Q: What surface does the binder cover on its target, a Rap1a immunity protein domain-containing protein from Thalassospira sp.?

A: It covers a largely hydrophobic patch of helices and loops, edged by polar and acidic side chains.

Q: The target sequence is: MKRLLCTILLSLVVLPSANADTGNDLLSMCSDSRDEAQLYCVTYINGIVDGLSIVPNKTFCAPTGVDWRQVRDISIEYINGLPEFRHVLAAILVNSAMTEAFPCQN

The starting binder, a nanobody, is: QVQLQESGGGLVQAGGSLRLSCAVSGITVRNYLHYWYRQAPGKQRELVAIIFVLDYTDYADSAKGRFTISRDNTKNTVYLQMDNLKPEDTAVYYCNARIRGRDYWGQGTQVTVSS

Structure prediction before any mutation:
Amino acid sequence: MKRLLCTILLSLVVLPSANADTGNDLLSMCSDSRDEAQLYCVTYINGIVDGLSIVPNKTFCAPTGVDWRQVRDISIEYINGLPEFRHVLAAILVNSAMTEAFPCQN
Amino acid sequence: QVQLQESGGGLVQAGGSLRLSCAVSGITVRNYLHYWYRQAPGKQRELVAIIFVLDYTDYADSAKGRFTISRDNTKNTVYLQMDNLKPEDTAVYYCNARIRGRDYWGQGTQVTVSS
């Protein structure tokens, strides 16, 4: 009966809904003073920027020397300036922020 | 200086189609957010459509499934394709660019949908 109890417990775990964060979610975590929230803020933004910097159709080209603090500040300021679109995915808003700050030369 | 100029408005029968164009100078349309707004007489200006970088788009509920925002980066032009037009779509249509928190507007183009 111990195997059945373990199997039931695994199958009864309600998995959380996996949703991409919005601009509102990101701002909430970035404005929270807790260390865990600040780590989330920086890591999430940097993950978006790193992923988008290697795609063939990238729209932003950050110069050497831009660090994670600057990337965070650019992203937060941009999203704060768009209250009507904070429900949009944070990845879209962060990409738009980085593109405006560091457009690729064409 | 940033300038936007709308064209393609006019009179059309209900159920018809129009394509609006927004010729942009002073910036590269690829790098910025672009919007279509409309304003009917006696009403507040309302968002119709937005295009983000990498061509992610969003629409007002009244436009979903009938209108399509797009851009042509080689012509530096933003478009609004309007299909299945209804009399309630009658308004002056404006294109917009948002640059560092500042909005730049065109002069508007009149769309009139007769029943």
């Amino acid at each position: 009966m111990k195997r059945l109890l373990c199997t039931i417990l695994l199958s009864l775990v309600v998995l959380p809904s996996a949703n991409a964060d919005t601009g509102n979610d990101l701002l909430s975590m970035c404005s929270d003073s807790r260390d865990e929230a600040q780590l989330y803020c920086v890591t999430y933004i940097n993950g978006i920027v790193d992923g988008l910097s290697i795609v063939p159709n990238k729209t932003f080209c950050a110069p050497t020397g831009v660090d994670w603090r600057q990337v965070r500040d650019i992203s937060i300021e941009y999203i704060n300036g768009l209250p009507e679109f904070r429900h949009v995915l944070a990845a879209i808003l962060v990409n738009s922020a980085m593109t405006e700050a560091f457009p690729c030369q064409n | 200086q940033v300038q936007l100029q709308e064209s393609g408005g006019g009179l059309v029968q209900a159920g018809g189609s129009l394509r609006l164009s927004c010729a942009v100078s002073g910036i590269t349309v690829r790098n910025y957010l672009h919007y279509w707004y409309r304003q009917a007489p006696g009403k507040q200006r309302e968002l119709v459509a937005i295009i983000f970088v990498l061509d992610y788009t969003d629409y007002a509920d009244s436009a979903k499934g009938r209108f399509t925002i797009s851009r042509d980066n080689t012509k530096n032009t933003v478009y609004l394709q309007m299909d299945n037009l209804k009399p309630e779509d009658t308004a002056v249509y404006y294109c917009n660019a948002r640059i560092r928190g500042r909005d730049y507007w065109g002069q508007g183009t009149q769309v009139t949908v007769s029943s």

How should I read the positions and outcomes?

A: Numbering runs sequentially along each chain, without an antibody scheme. All structures and binding changes come from a prediction model, not from measurement. Each mutant is compared with the parent, the best design so far.

Q: Is the CDR2 replacement F52I predicted to be beneficial, detrimental or neutral?

A: Strongly detrimental. The binder's F52 lies against target F85, V88, I92 and L93, whereas isoleucine only grazes I92 and S96. Binder R30 and R98 also lose hydrogen bonds to the target's backbone. A shorter, branched side chain probably cannot span the patch as the ring does. The parent keeps F52.

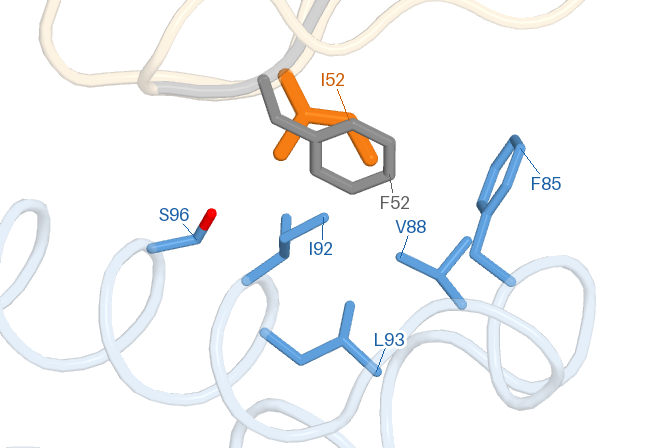
F52I beside target F85, V88, I92, L93 and S96, with the old side chain gray, the new one orange and target residues blue. The close-ups each come from a single predicted structure, whose polar contacts are dashed; the description keeps to bonds found in a majority of the models.

Q: Is predicted binding gained or reduced with Y56W, also in CDR2?

A: Neither; it's about the same. Tyrosine rests on target I92, and the larger tryptophan reaches V88 as well. Nearby, binder V53 trades target N95 for T59. Either ring appears adequate here, and Y56 stays.

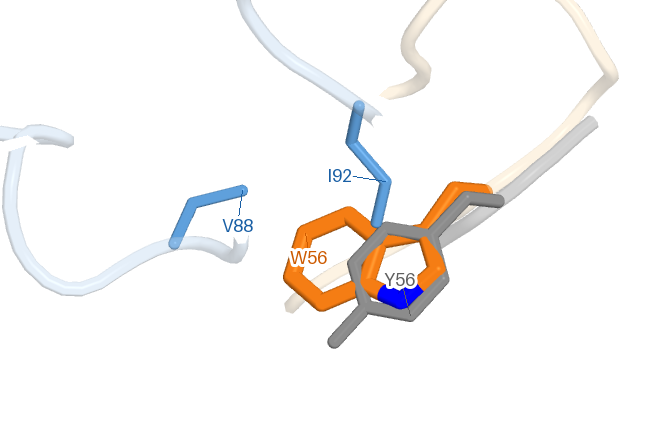
Y56W with target V88 and I92.

Q: How does V53Q, in the same loop, alter modelled recognition of the target?

A: Recognition improves. Valine contacts target N95, S96 and T99. Glutamine contacts T59, S96 and T99 and hydrogen-bonds to S96, so its amide may suit these polar neighbours. Elsewhere, binder R30 and L54 gain contacts with target T59 and N57, while a few others drop away. This mutant becomes the parent.

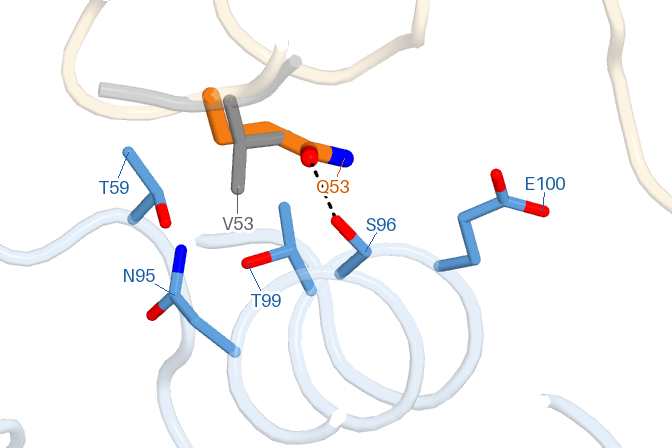
V53Q with target T59, N95, S96, T99 and E100.

Q: Which predicted label fits V29N in CDR1 together with I99R in CDR3?

A: Detrimental. Neither residue at binder position 29 holds a steady contact. I99 only brushes target E100, while arginine lies against it and hydrogen-bonds to its backbone. However, binder Y32 loses E100 and binder R98 loses target L82. Those losses may outweigh the new bond, but either replacement could be responsible. Neither is kept.

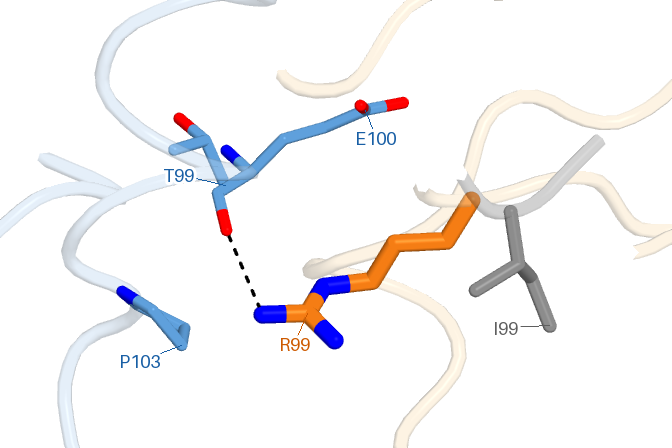
I99R with target T99, E100 and P103.

Q: Does pairing Q53P with R100G, in CDR3, raise or lower predicted binding?

A: It raises it. Proline keeps glutamine's contacts with target T59, S96 and T99, without the hydrogen bond. Glycine gives up arginine's bond to the backbone of target E100 but retains the one made by its own backbone. Binder N31 and L33 regain target T99 and L82.

Proline may stiffen CDR2 and glycine may let CDR3 settle, though their effects can't be separated. Both pass into the new parent.

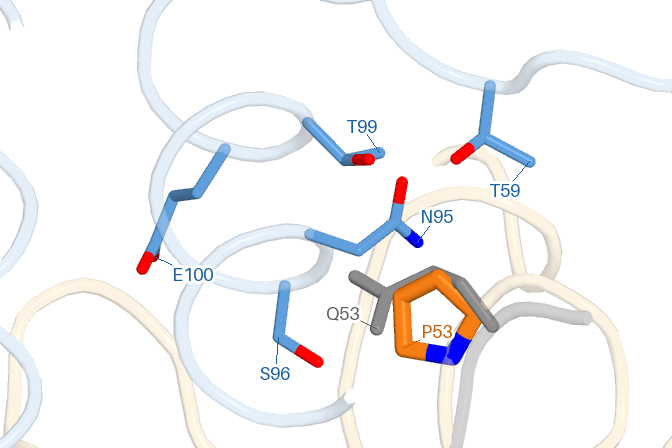
Q53P with target T59, N95, S96, T99 and E100.

Q: What happens to modelled recognition with Y32W in CDR1 plus R98Y in CDR3?

A: It worsens sharply. Tryptophan sits against target E100 just as tyrosine does. At binder position 98, tyrosine keeps target L82 but loses arginine's salt bridge to E84 and hydrogen bond to the G81 backbone. Removing the positive charge beside an acid is a plausible cause, although Y32W may contribute. The parent stands.

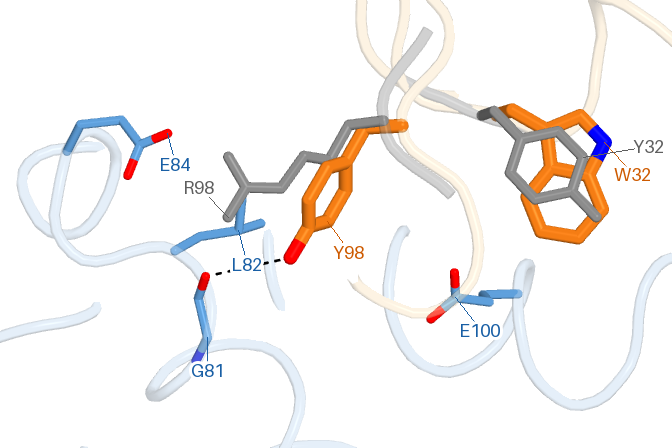
R98Y and Y32W with target G81, L82, E84 and E100.

Q: How would the prediction label Y35F in CDR1 combined with F52R?

A: Strongly detrimental. In the parent, Y35 touches target F85, and F52 covers V88, I92 and L93. The mutant has no reliable placement on the target, so its contacts can't be read. Putting a charge into that hydrophobic patch seems more disruptive than removing a hydroxyl, but the pair doesn't prove it. Both are dropped.

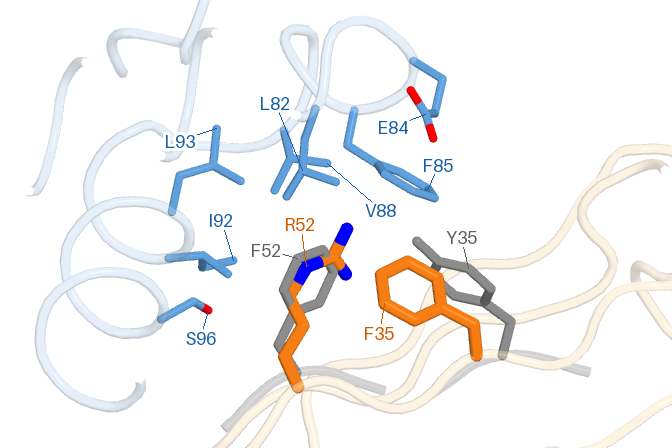
F52R and Y35F with target L82, E84, F85, V88, I92, L93 and S96.

Q: Is binding expected to be gained or reduced with L33F and Y35G, both in CDR1?

A: Gained. Leucine touches only target L82, while phenylalanine reaches Y78, L82 and F85. Glycine gives up tyrosine's contact with F85 and makes no steady one of its own. The new ring might supply useful packing, or removing the tyrosine might relieve crowding. The two go forward together as the parent.

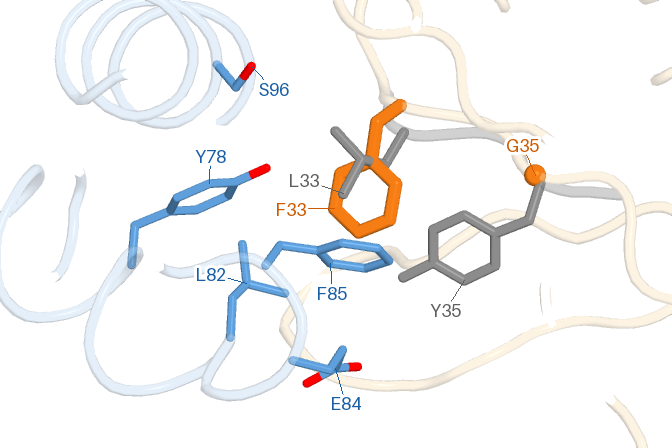
L33F and Y35G with target Y78, L82, E84, F85 and S96.

Q: How does I99R on its own alter predicted recognition?

A: Recognition is essentially unchanged. Arginine, like isoleucine, only skims target E100, though binder R98 recovers its hydrogen bond to the target's G81 backbone. A nearby acid doesn't guarantee a salt bridge. The result casts some suspicion on V29N in the earlier pair, but that parent was different. I99 stays.

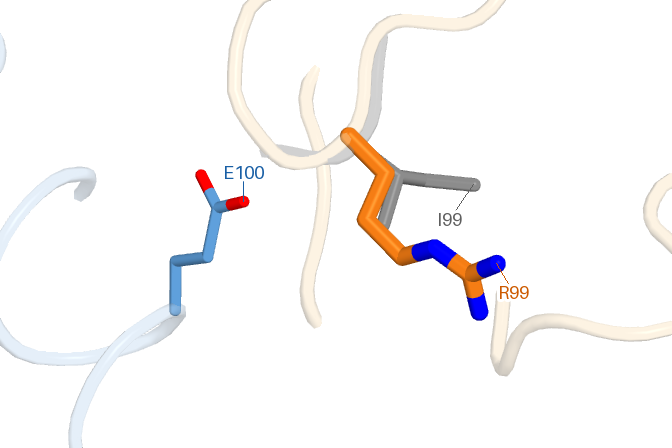
I99R with target E100.

Q: Are V29N and G35Y together predicted to be beneficial, detrimental or neutral?

A: Strongly detrimental. Neither V29 nor G35 steadily touches the target in the parent, and the model cannot place the mutant with confidence. Changes at such positions could act through loop shape or added bulk, but there are no dependable contacts to show how. The parent is retained.

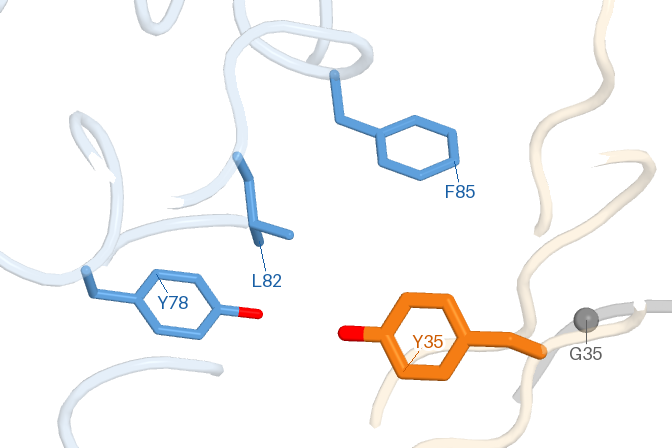
G35Y with target Y78, L82 and F85.

Q: And is predicted binding gained or reduced with G35Y alone?

A: Greatly reduced. Tyrosine contacts target F85, which glycine doesn't, and binder R98 gains the bond to the target's G81 backbone, so the contacts don't explain the drop. Perhaps the ring prevents the surrounding surfaces from seating well. This replacement could account for the previous result without V29N. G35 stays.

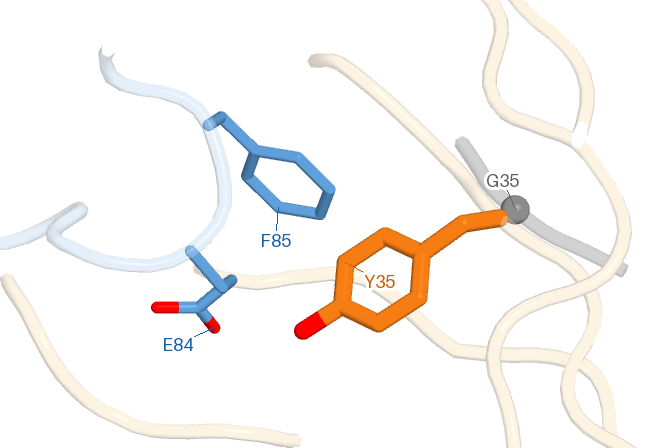
G35Y with target E84 and F85.

Q: What does D58A, in CDR2, do to modelled recognition?

A: Recognition worsens. Aspartate lightly touches target H87, and alanine has no steady partner. Binder F33 also loses target Y78 and L82, although R98 gains the G81 backbone bond. The aspartate may help position the binder more than its faint contact suggests. The parent keeps it.

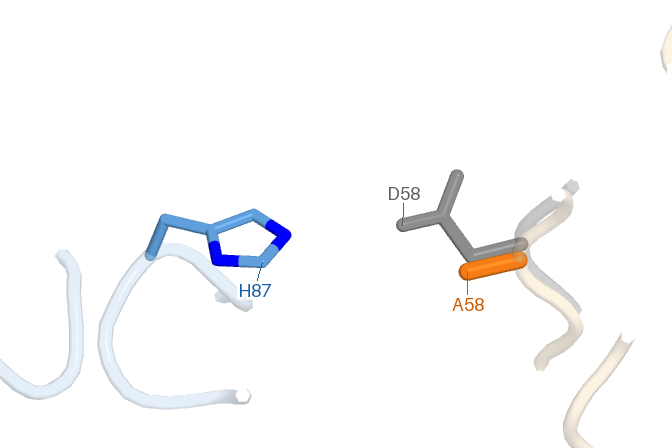
D58A with target H87.

Q: Which label does the model give G35Y with R98K?

A: Strongly detrimental. The parent's G35 has no steady contact, while R98 rests on target L82 and forms the salt bridge with E84. No trustworthy bound arrangement emerges for the mutant. Because G35Y alone already does so much predicted damage, this says little about lysine. Neither replacement is adopted.

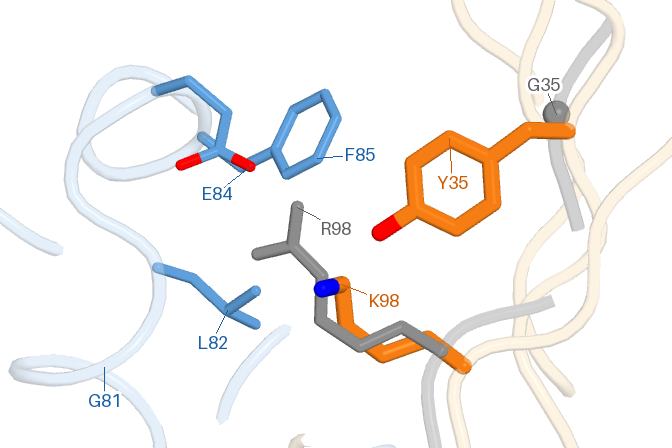
R98K and G35Y with target G81, L82, E84 and F85.

Q: Does predicted binding rise or fall with F33V and H34M in CDR1?

A: Neither; it stays about level. Phenylalanine's contacts with target Y78, L82 and F85 shrink to valine's light touch on Y78. Neither histidine nor methionine at binder position 34 steadily meets the target. Unless methionine compensates indirectly, the ring at 33 seems dispensable, which points toward Y35G as the source of the earlier gain. The parent is unchanged.

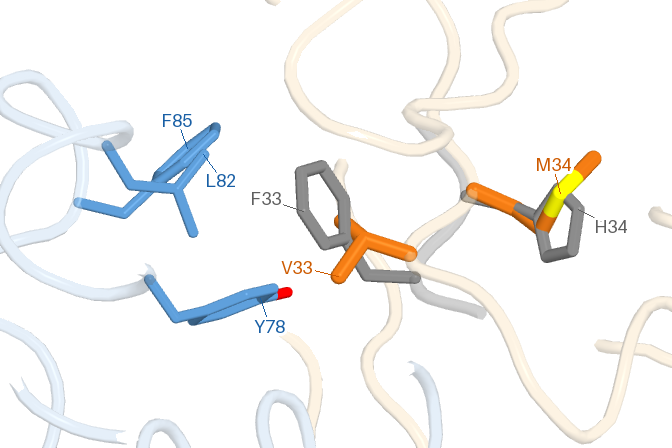
F33V and H34M with target Y78, L82 and F85.

Q: How does F33V with R98K alter predicted recognition?

A: Recognition improves. Valine again gives up the ring's packing, just grazing target Y78 and S96. Lysine preserves arginine's salt bridge with E84 and lies against F85 in place of L82. The smaller valine may leave lysine room to reach F85, but neither replacement is tested alone. This mutant becomes the parent.

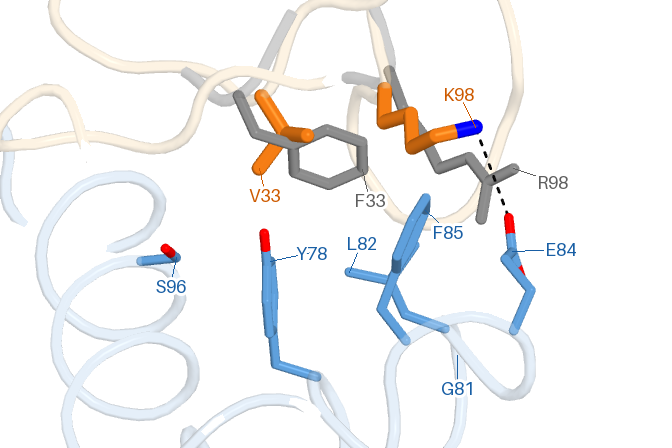
R98K and F33V with target Y78, G81, L82, E84, F85 and S96.

Q: In this parent, is G35Y predicted to be beneficial, detrimental or neutral?

A: Strongly detrimental. Tyrosine makes the contact with target F85 that glycine lacks, while binder K98 loses its own, suggesting competition for space. The penalty appears with either phenylalanine or valine at binder position 33, so a clash with F33 cannot be the whole explanation. G35 is kept.

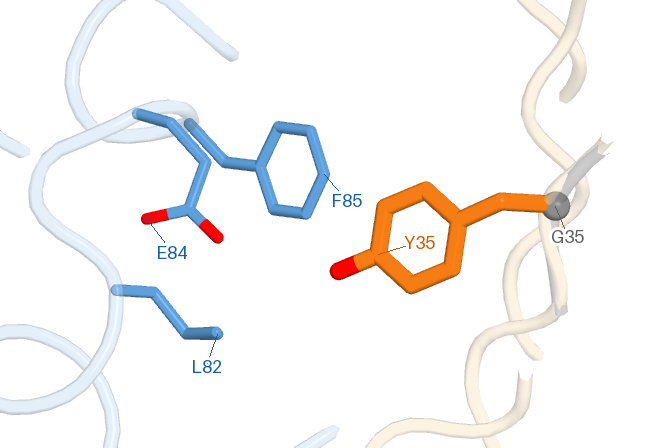
G35Y with target L82, E84 and F85.

Q: Which design is best overall?

A: The parent carrying L33V, Y35G, V53P, R98K and R100G relative to the start. It is predicted to bind far better than the starting nanobody, with a confidently modelled interface.

Its sequence is: QVQLQESGGGLVQAGGSLRLSCAVSGITVRNYVHGWYRQAPGKQRELVAIIFPLDYTDYADSAKGRFTISRDNTKNTVYLQMDNLKPEDTAVYYCNAKIGGRDYWGQGTQVTVSS

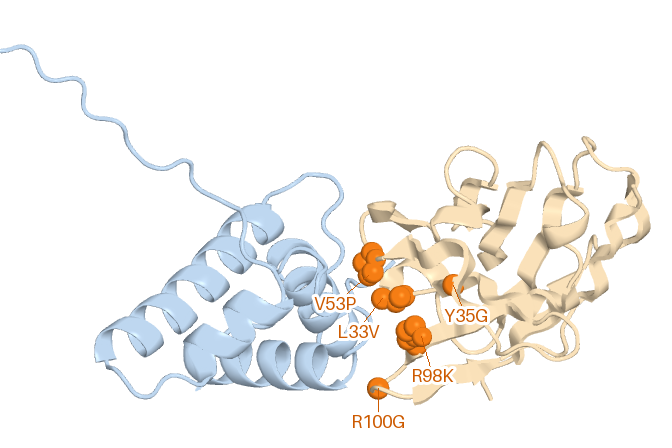
The final complex, with the target pale blue, the binder pale orange and side chains that differ from the start as orange spheres.

Q: What does this target want from a binder?

A: The predictions favor a hydrophobic centre. Binder F52 lays an aromatic ring across target F85, V88 and I92, with framework L47 and CDR2's I50 also on F85. Tyrosine or tryptophan serves at binder position 56, against target I92. Beside these, P53 fits against target T59, S96 and T99, and L54 against N57, T59 and N95.

Around the edge, they favor a positive side chain at binder position 98, lysine in the best design, to pair with target E84. Binder R30 hydrogen-bonds to the backbone of target N57 and K58, N31 rests on T99, and Y32 and the backbone of G100 engage E100.

They also favor leaving room near target F85, with glycine at binder position 35, and valine suffices at 33. On the binder, avoid restoring tyrosine at 35, giving up the ring at 52 or trimming D58 to alanine, and be wary of removing the charge at 98.